# Reading the interface of a minibinder on a LacI/GalR-like sensor domain

We start with a 68-residue minibinder that lays two helices and their connecting loop against its target, a transcriptional regulator LacI/GalR-like sensor domain-containing protein. Every structure and binding effect here is a computational prediction, not a measurement.

Target sequence: MYGGRPDWNGGQGGVSYVDSDNRGGARDAVRHLLGLGRGRVAHITGALDQTAAVDRLDGFRDVMGDADPLLVAEGDFTPGGGERAMRVLLGRCPDLDAVFAANDLMAAGALRVLREHGRRVPDDVAVVGFDDMLPIAEQTDPPLTTVRQDIEEMGRLMARLLLGDLEGTGSDGLILPTTLMRRASA

Starting design: MTEEQKKLIVLKVTKFFAFVAKSRKSEFESEEQYEAYKKGIIKRLHEFYKKLGIDVSEDEIEKIFDKA

A model of the two together, with the target as the first chain:
Amino acid sequence: MYGGRPDWNGGQGGVSYVDSDNRGGARDAVRHLLGLGRGRVAHITGALDQTAAVDRLDGFRDVMGDADPLLVAEGDFTPGGGERAMRVLLGRCPDLDAVFAANDLMAAGALRVLREHGRRVPDDVAVVGFDDMLPIAEQTDPPLTTVRQDIEEMGRLMARLLLGDLEGTGSDGLILPTTLMRRASA
Amino acid sequence: MTEEQKKLIVLKVTKFFAFVAKSRKSEFESEEQYEAYKKGIIKRLHEFYKKLGIDVSEDEIEKIFDKA
């Protein structure tokens, strides 16, 4: 999670926070999976005491609805939590054909479990993560399709605020769009 | 951009991403995994600063990162 929580500017310059579009990025991840023709898309949530996890779950539900609660399993943002959630999902819904994990670390855990259960990624189950956590997202097997929180764009906005170029916006907060980074997992 | 402005950008932007990364440290399976992630952020920041015309090494960025 970037922005949102830290008060990066210390109250100077009129911008209180910068955060990524967690809900919109999650919608994009799920829509991508549906665009691949997947019919049974599951979600591994992050730790639901955190705003980012709730917003990403909301984005999943915006697209998939609440019709099948068995397709949602709680993780905790850790690879081990992702492994446990993936095992639960396979037990509940052995016909699932896609998973959106709320971060790359849980996606990495999910990929390990899918491999152990003989499921090919993306052929049998497509997997999308969140963060674009390098080098991890490139080192998974297969390399991970994921929602990028744009370090470069966030850094650019911070630089402009520090130089005074954004004083005329008048915004108290900025929500940055995300980008779906396509690799081999979906 | 002045040299003073370049230094301010490197300091503030690096500290922000260091704060975020350190707040997520407990998500990682090992110190090695976290260190790989940290090095990845530093590399991306280095490329970002280079695109802005700021000449700063990865080692300098890491020192700021570590002290954040």

The binder's first helix runs along the target helix spanning I151 to L163, and also reaches the target's P6 and W8. In the binder's loop, F28 rests against the target's L105, M133 and I136. The second helix passes the target's M133 and P135 and returns to the target helix around G155.

Each candidate makes its swaps in the current lead, which at first is the starting design.

## F17W/E29R

Is F17W/E29R a gain-of-affinity pair?

Prediction: No, it reduces affinity.

In the first helix, W17 meets the target's I151 and M154 just as phenylalanine does. In the loop, E29 forms a salt bridge with the target's R112, whereas R29 sets positive against positive. That reversal is a plausible cost, but the two swaps arrive together and we cannot divide the blame.

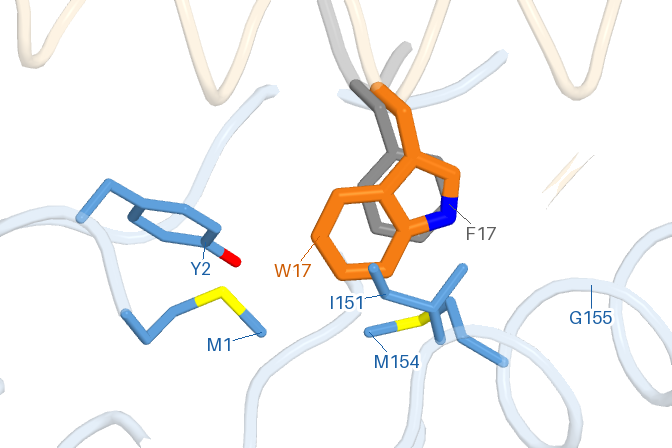
F17W near the target's I151, M154 and G155, with the old side chain gray, the new one orange and target residues blue. Dashes in these pictures mark polar contacts in a single prediction; the text follows the consensus of the predictions, so the two can differ.

## F28S

Where does F28S land relative to the current lead?

Prediction: Far below it.

The loop phenylalanine covers a hydrophobic patch made of the target's L105, M133 and I136. With serine, the binder cannot be placed reliably. A small polar side chain presumably leaves that patch uncovered, although we have no trustworthy new contacts to inspect.

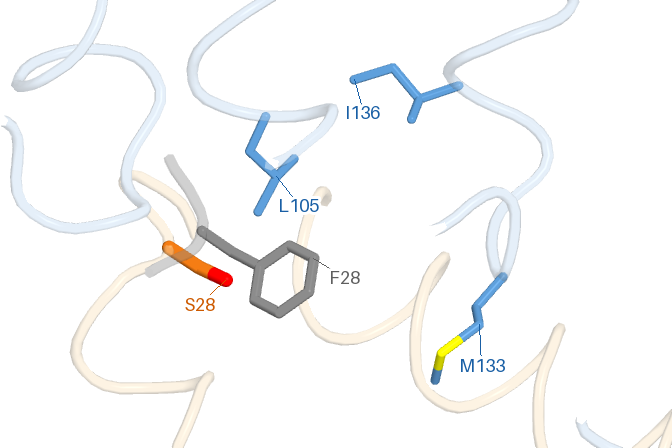
F28S with the target's L105, M133 and I136.

## F28P

Does F28P undermine what the current lead already does well?

Prediction: Yes, severely.

Proline holds no lasting contact with the target, and the binder shifts. Its R24 moves against the target's F77 and L105, while its F16 leaves the target's W8. Losing the aromatic ring and constraining the loop backbone may both contribute.

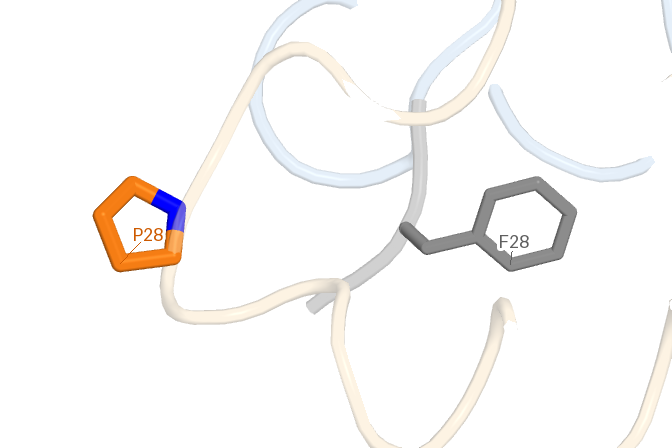
F28P, with the old binder laid onto the new pose and no target residue near enough to draw.

## F48K

Can you say whether F48K raises binding?

Prediction: It doesn't; it lowers it.

In the second helix, F48 lies over the target's E152, G155 and R156. Lysine adds a hydrogen bond to the backbone of E152, but leaves G155 and brings its positive charge near R156. The new bond apparently does not repay the lost nonpolar cover and the repulsion.

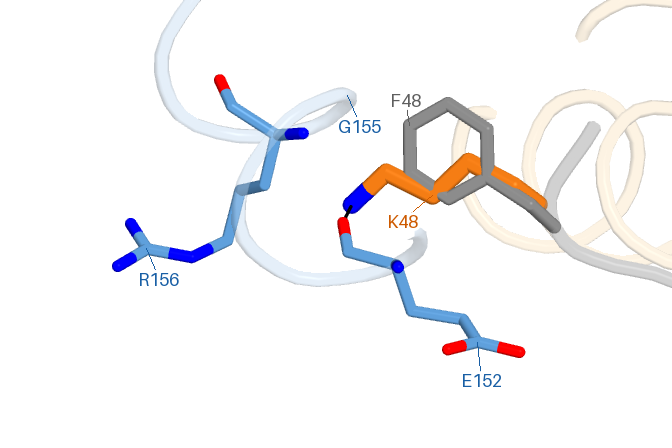
F48K beside the target's E152, G155 and R156.

## V13I/V20R

With V13I/V20R, does the binder become less sticky toward the target?

Prediction: No, it becomes much stickier.

Both positions lie in the first helix. V13 touches only the target's M158, while the longer isoleucine also reaches G155, A159 and L162. Position 20 trades valine's contact with the target's Y2 for arginine's packing against P6 and M154, plus a hydrogen bond to Q149. Fuller packing and the new polar link could each help, and this candidate cannot separate them. It becomes the current lead.

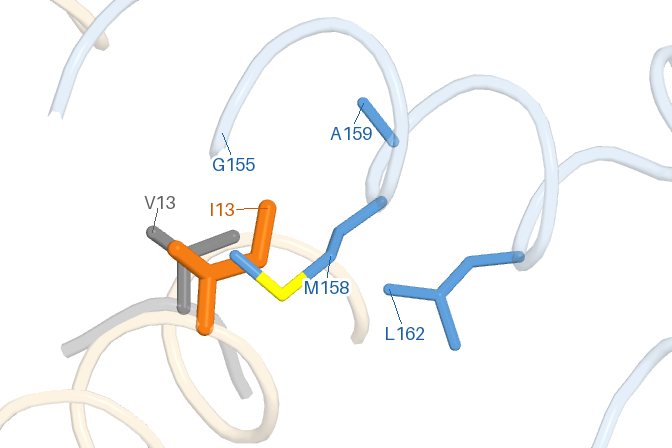
V13I against the target's G155, M158, A159 and L162.

## F28L/K51R

Does F28L/K51R show enhanced affinity over the current lead?

Prediction: No, greatly diminished.

L28 keeps the target's L105 but loses M133 and I136. In the second helix, R51 preserves the salt bridge that lysine makes with the target's E152. Suspicion therefore falls on the loop, though the leucine is not tested alone.

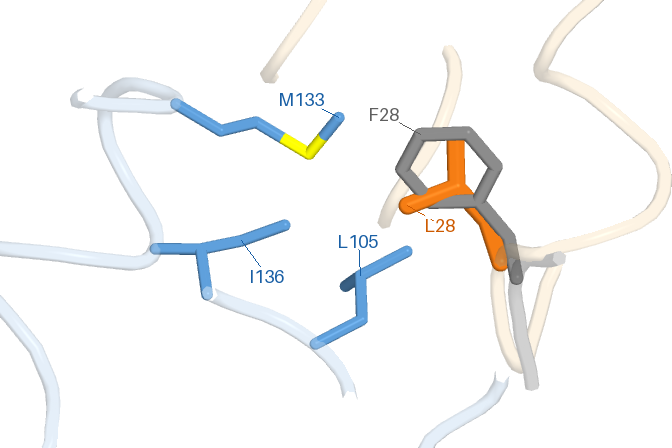
F28L with the target's L105, M133 and I136.

## F28M

Is F28M a gain-of-affinity swap?

Prediction: No, affinity falls.

Methionine retains the target's M133 but gives up L105 and I136. Taken with the other swaps here, this suggests that being hydrophobic is not enough: the patch seems to need phenylalanine's broad, flat ring to span it.

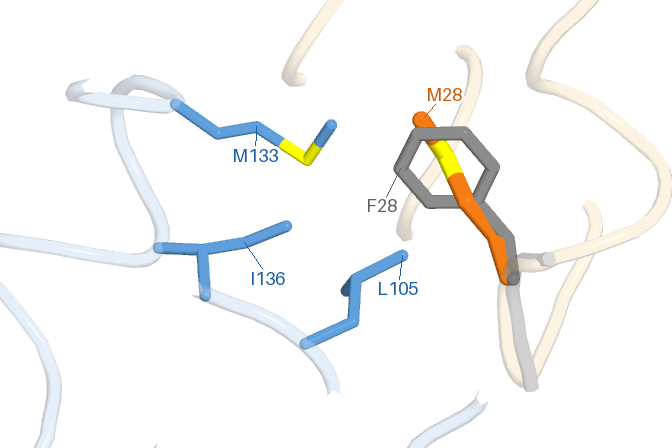
F28M beside the target's L105, M133 and I136.

## L8N

Where does L8N land relative to the current lead?

Prediction: Above it.

Early in the first helix, L8 rests against the target's L162, which asparagine only grazes. The binder's neighboring I9 picks up L162 and lets go of A159. These contacts do not clearly explain the gain, though a polar residue may suit the edge of the interface. L8N joins the current lead.

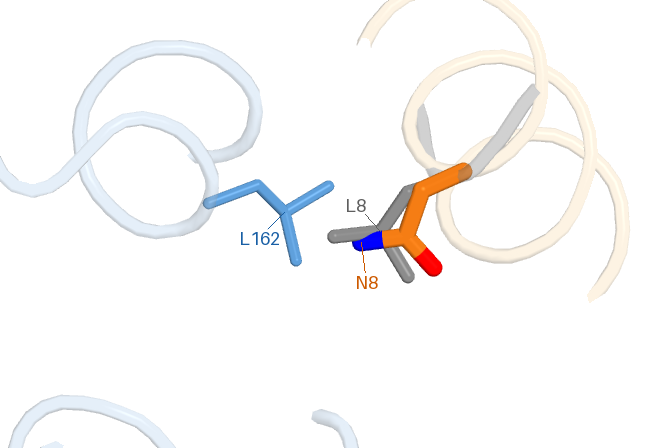
L8N next to the target's L162.

## E47S

Does E47S undermine what the current lead already does well?

Prediction: No, it keeps pace.

E47, in the second helix, has no consistent partner on the target, and serine merely brushes the target's E152. Little is lost or gained at what looks like a peripheral position. The current lead keeps its glutamate.

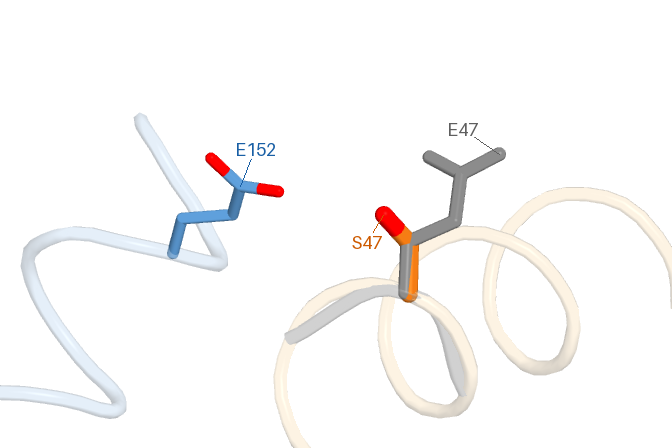
E47S near the target's E152.

## L45F/L52I

Can you say whether L45F/L52I raises binding?

Prediction: It doesn't; binding is about flat.

In the second helix, F45 meets the target's I151 as leucine does, and position 52 only skims the target's A159 with either side chain. The binder's I41 loses I151, and the salt bridge to the target's E152 passes from the binder's K51 to its R44. Contacts seem to be redistributed without net benefit, and neither swap is kept.

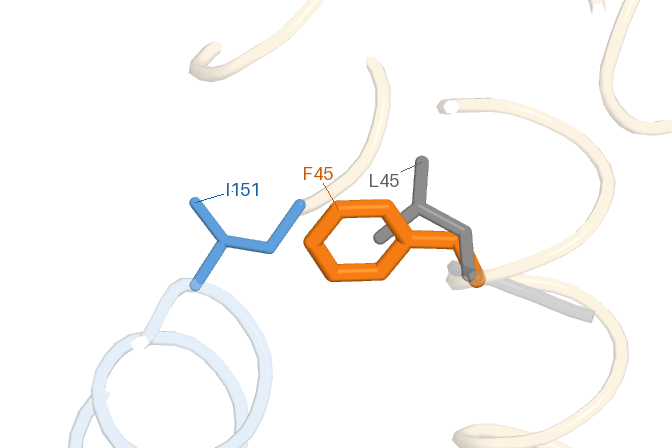
L45F against the target's I151.

## A36R/L45W

With A36R/L45W, does the binder become less sticky?

Prediction: Yes, less sticky.

In the second helix, the small A36 sits against the target's P135, whereas arginine makes only glancing contact with P135 and Q139. W45 keeps the target's I151 and adds G155, but the binder's I41 again loses I151. Either larger side chain might disturb the fit of this helix.

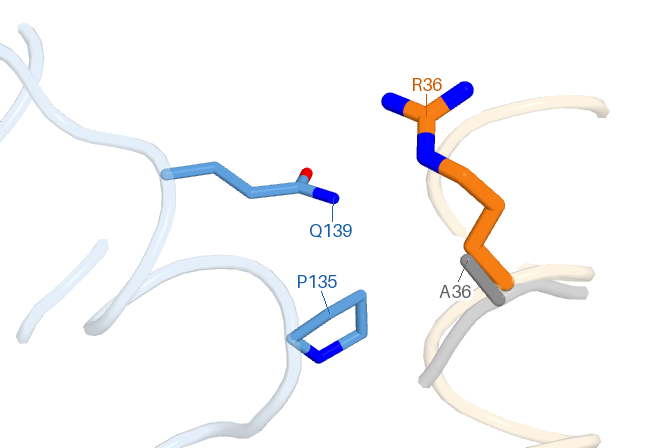
A36R near the target's P135 and Q139.

## Y37H

Does Y37H show enhanced affinity over the current lead?

Prediction: No, diminished.

Y37, in the second helix, lies against the target's M133. Histidine keeps that contact and adds a hydrogen bond to the backbone of the target's L134. Perhaps the smaller, more polar ring covers methionine less well. As with F48K, an extra hydrogen bond is no guarantee of a better prediction.

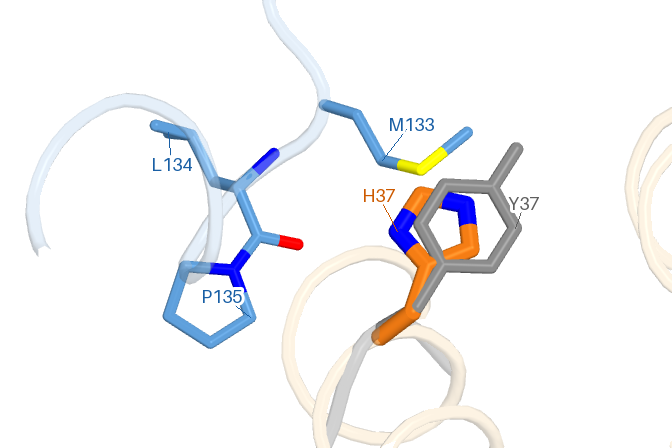
Y37H with the target's M133, L134 and P135.

## I13T

Is I13T a gain-of-affinity swap?

Prediction: No, it sharply reduces affinity.

In the current lead, I13 nestles against the target's G155, M158 and A159. Threonine hardly reaches G155 and M158, and the binder's F17 loses M158 too. A hydroxyl is probably costly on this nonpolar surface, where it sheds water without finding a partner.

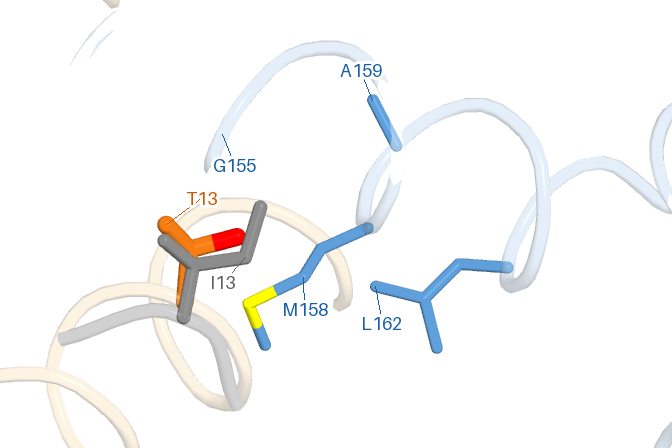
I13T facing the target's G155, M158, A159 and L162.

## I13F/F16L

Where does I13F/F16L land relative to the current lead?

Prediction: Well below it, by a large margin.

F13 keeps the target's G155 and M158 and exchanges A159 for M154. One helical turn along, F16 spreads over the target's P6, D7, W8, V18 and M158, of which leucine retains only W8. The binder's F17 and R20 also lose contacts. Crowding at 13, lost coverage at 16, or both could be responsible.

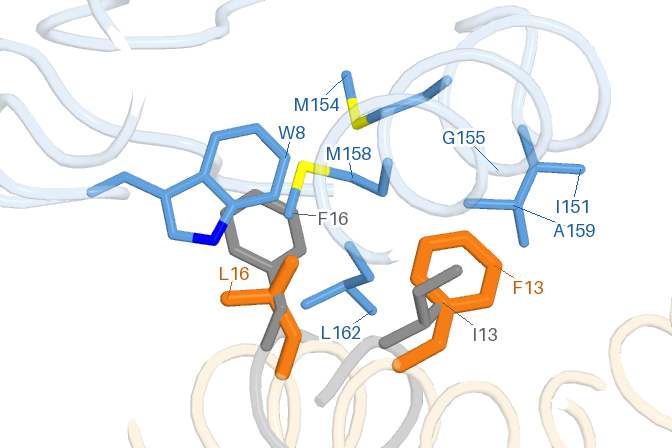
I13F and F16L among the target's W8, M154, G155, M158 and A159.

## F17W/R20Q

Does F17W/R20Q undermine what the current lead already does well?

Prediction: Yes, it undermines it.

W17 holds the target's I151 and M154 but drops M158. Q20 stays against the target's P6 but lacks arginine's hydrogen bond to Q149. Both candidates containing F17W are predicted to bind less well, yet each carries a second swap, so the tryptophan's own effect remains open.

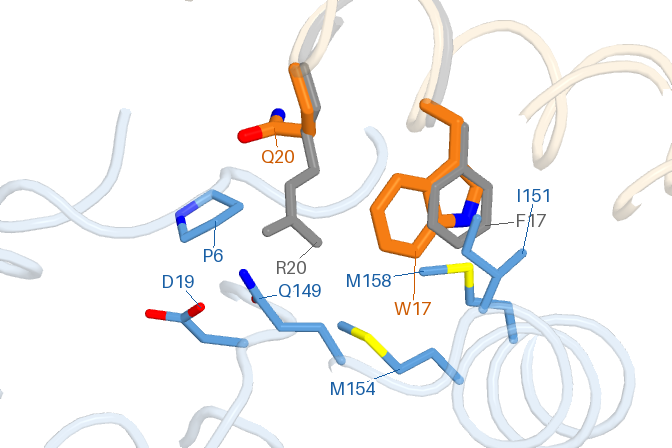
F17W and R20Q with the target's P6, Q149, I151, M154 and M158.

## F48L

Can you say whether F48L raises binding?

Prediction: It does.

Leucine keeps phenylalanine's contacts with the target's G155 and R156 and releases E152, while the binder's I9 regains the target's A159. Unlike lysine, leucine covers G155 without placing a charge near R156. A compact nonpolar side chain may let the helices settle together more comfortably. F48L is carried into the current lead.

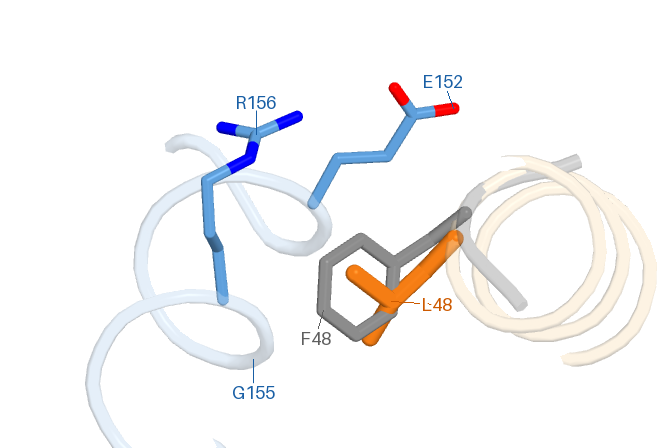
F48L beside the target's E152, G155 and R156.

## I13V

With I13V, does the binder become less sticky?

Prediction: No, it is about equally sticky.

Valine keeps the target's M158 and gives up G155 and A159, so those extra contacts appear dispensable here. Because valine and threonine are similar in size, polarity is the likelier problem with I13T. The result also hints that V20R supplies much of the V13I/V20R gain, although positions 8 and 48 have since changed. The current lead keeps isoleucine.

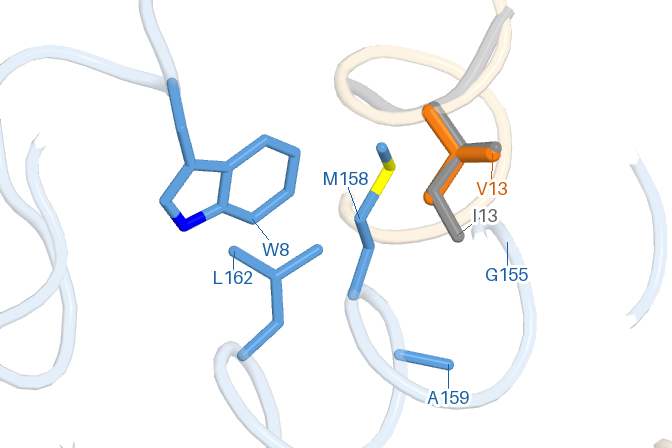
I13V with the target's W8, G155, M158, A159 and L162.

## What the predictions favor

The best design carries L8N/V13I/V20R/F48L. It is predicted to bind far better than the starting design, and its interface is modelled with confidence.

Final design: MTEEQKKNIVLKITKFFAFRAKSRKSEFESEEQYEAYKKGIIKRLHELYKKLGIDVSEDEIEKIFDKA

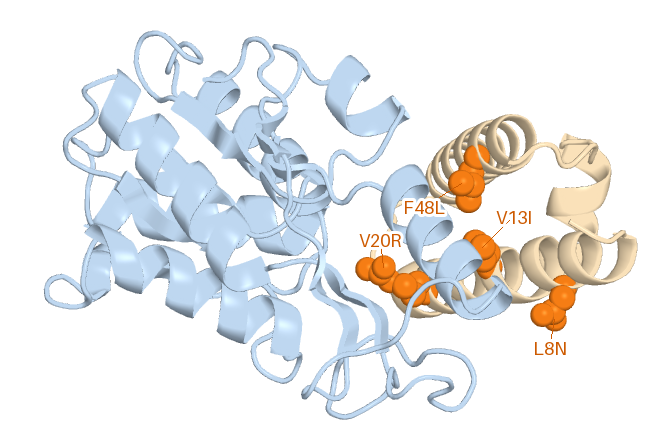
The final complex, with the target pale blue, the binder pale orange and side chains that differ from the start as orange spheres.

Along the target helix from I151 to L163, the predictions favor nonpolar side chains of moderate size: isoleucine or valine at binder position 13, and leucine at 48. The binder's F16 and F17 extend this packing, with F16 reaching the target's P6 to W8. Arginine appears useful at 20, though the final model shows it only against the target's P6, without the Q149 hydrogen bond.

On the target's L105, M133 and I136 patch, the predictions favor phenylalanine at binder position 28 over every replacement tried, with tyrosine at 37 helping to cover M133. At the margins, asparagine is preferred to leucine at 8, and 47 tolerates serine.

The predictions argue against replacing the ring at 28, putting a polar side chain at 13, placing lysine at 48 beside the target's R156, or trading nonpolar cover for a hydrogen bond. Less certainly, since the evidence comes from paired swaps, they favor keeping the binder's F16 and F17, its small A36, and its E29 opposite the target's R112.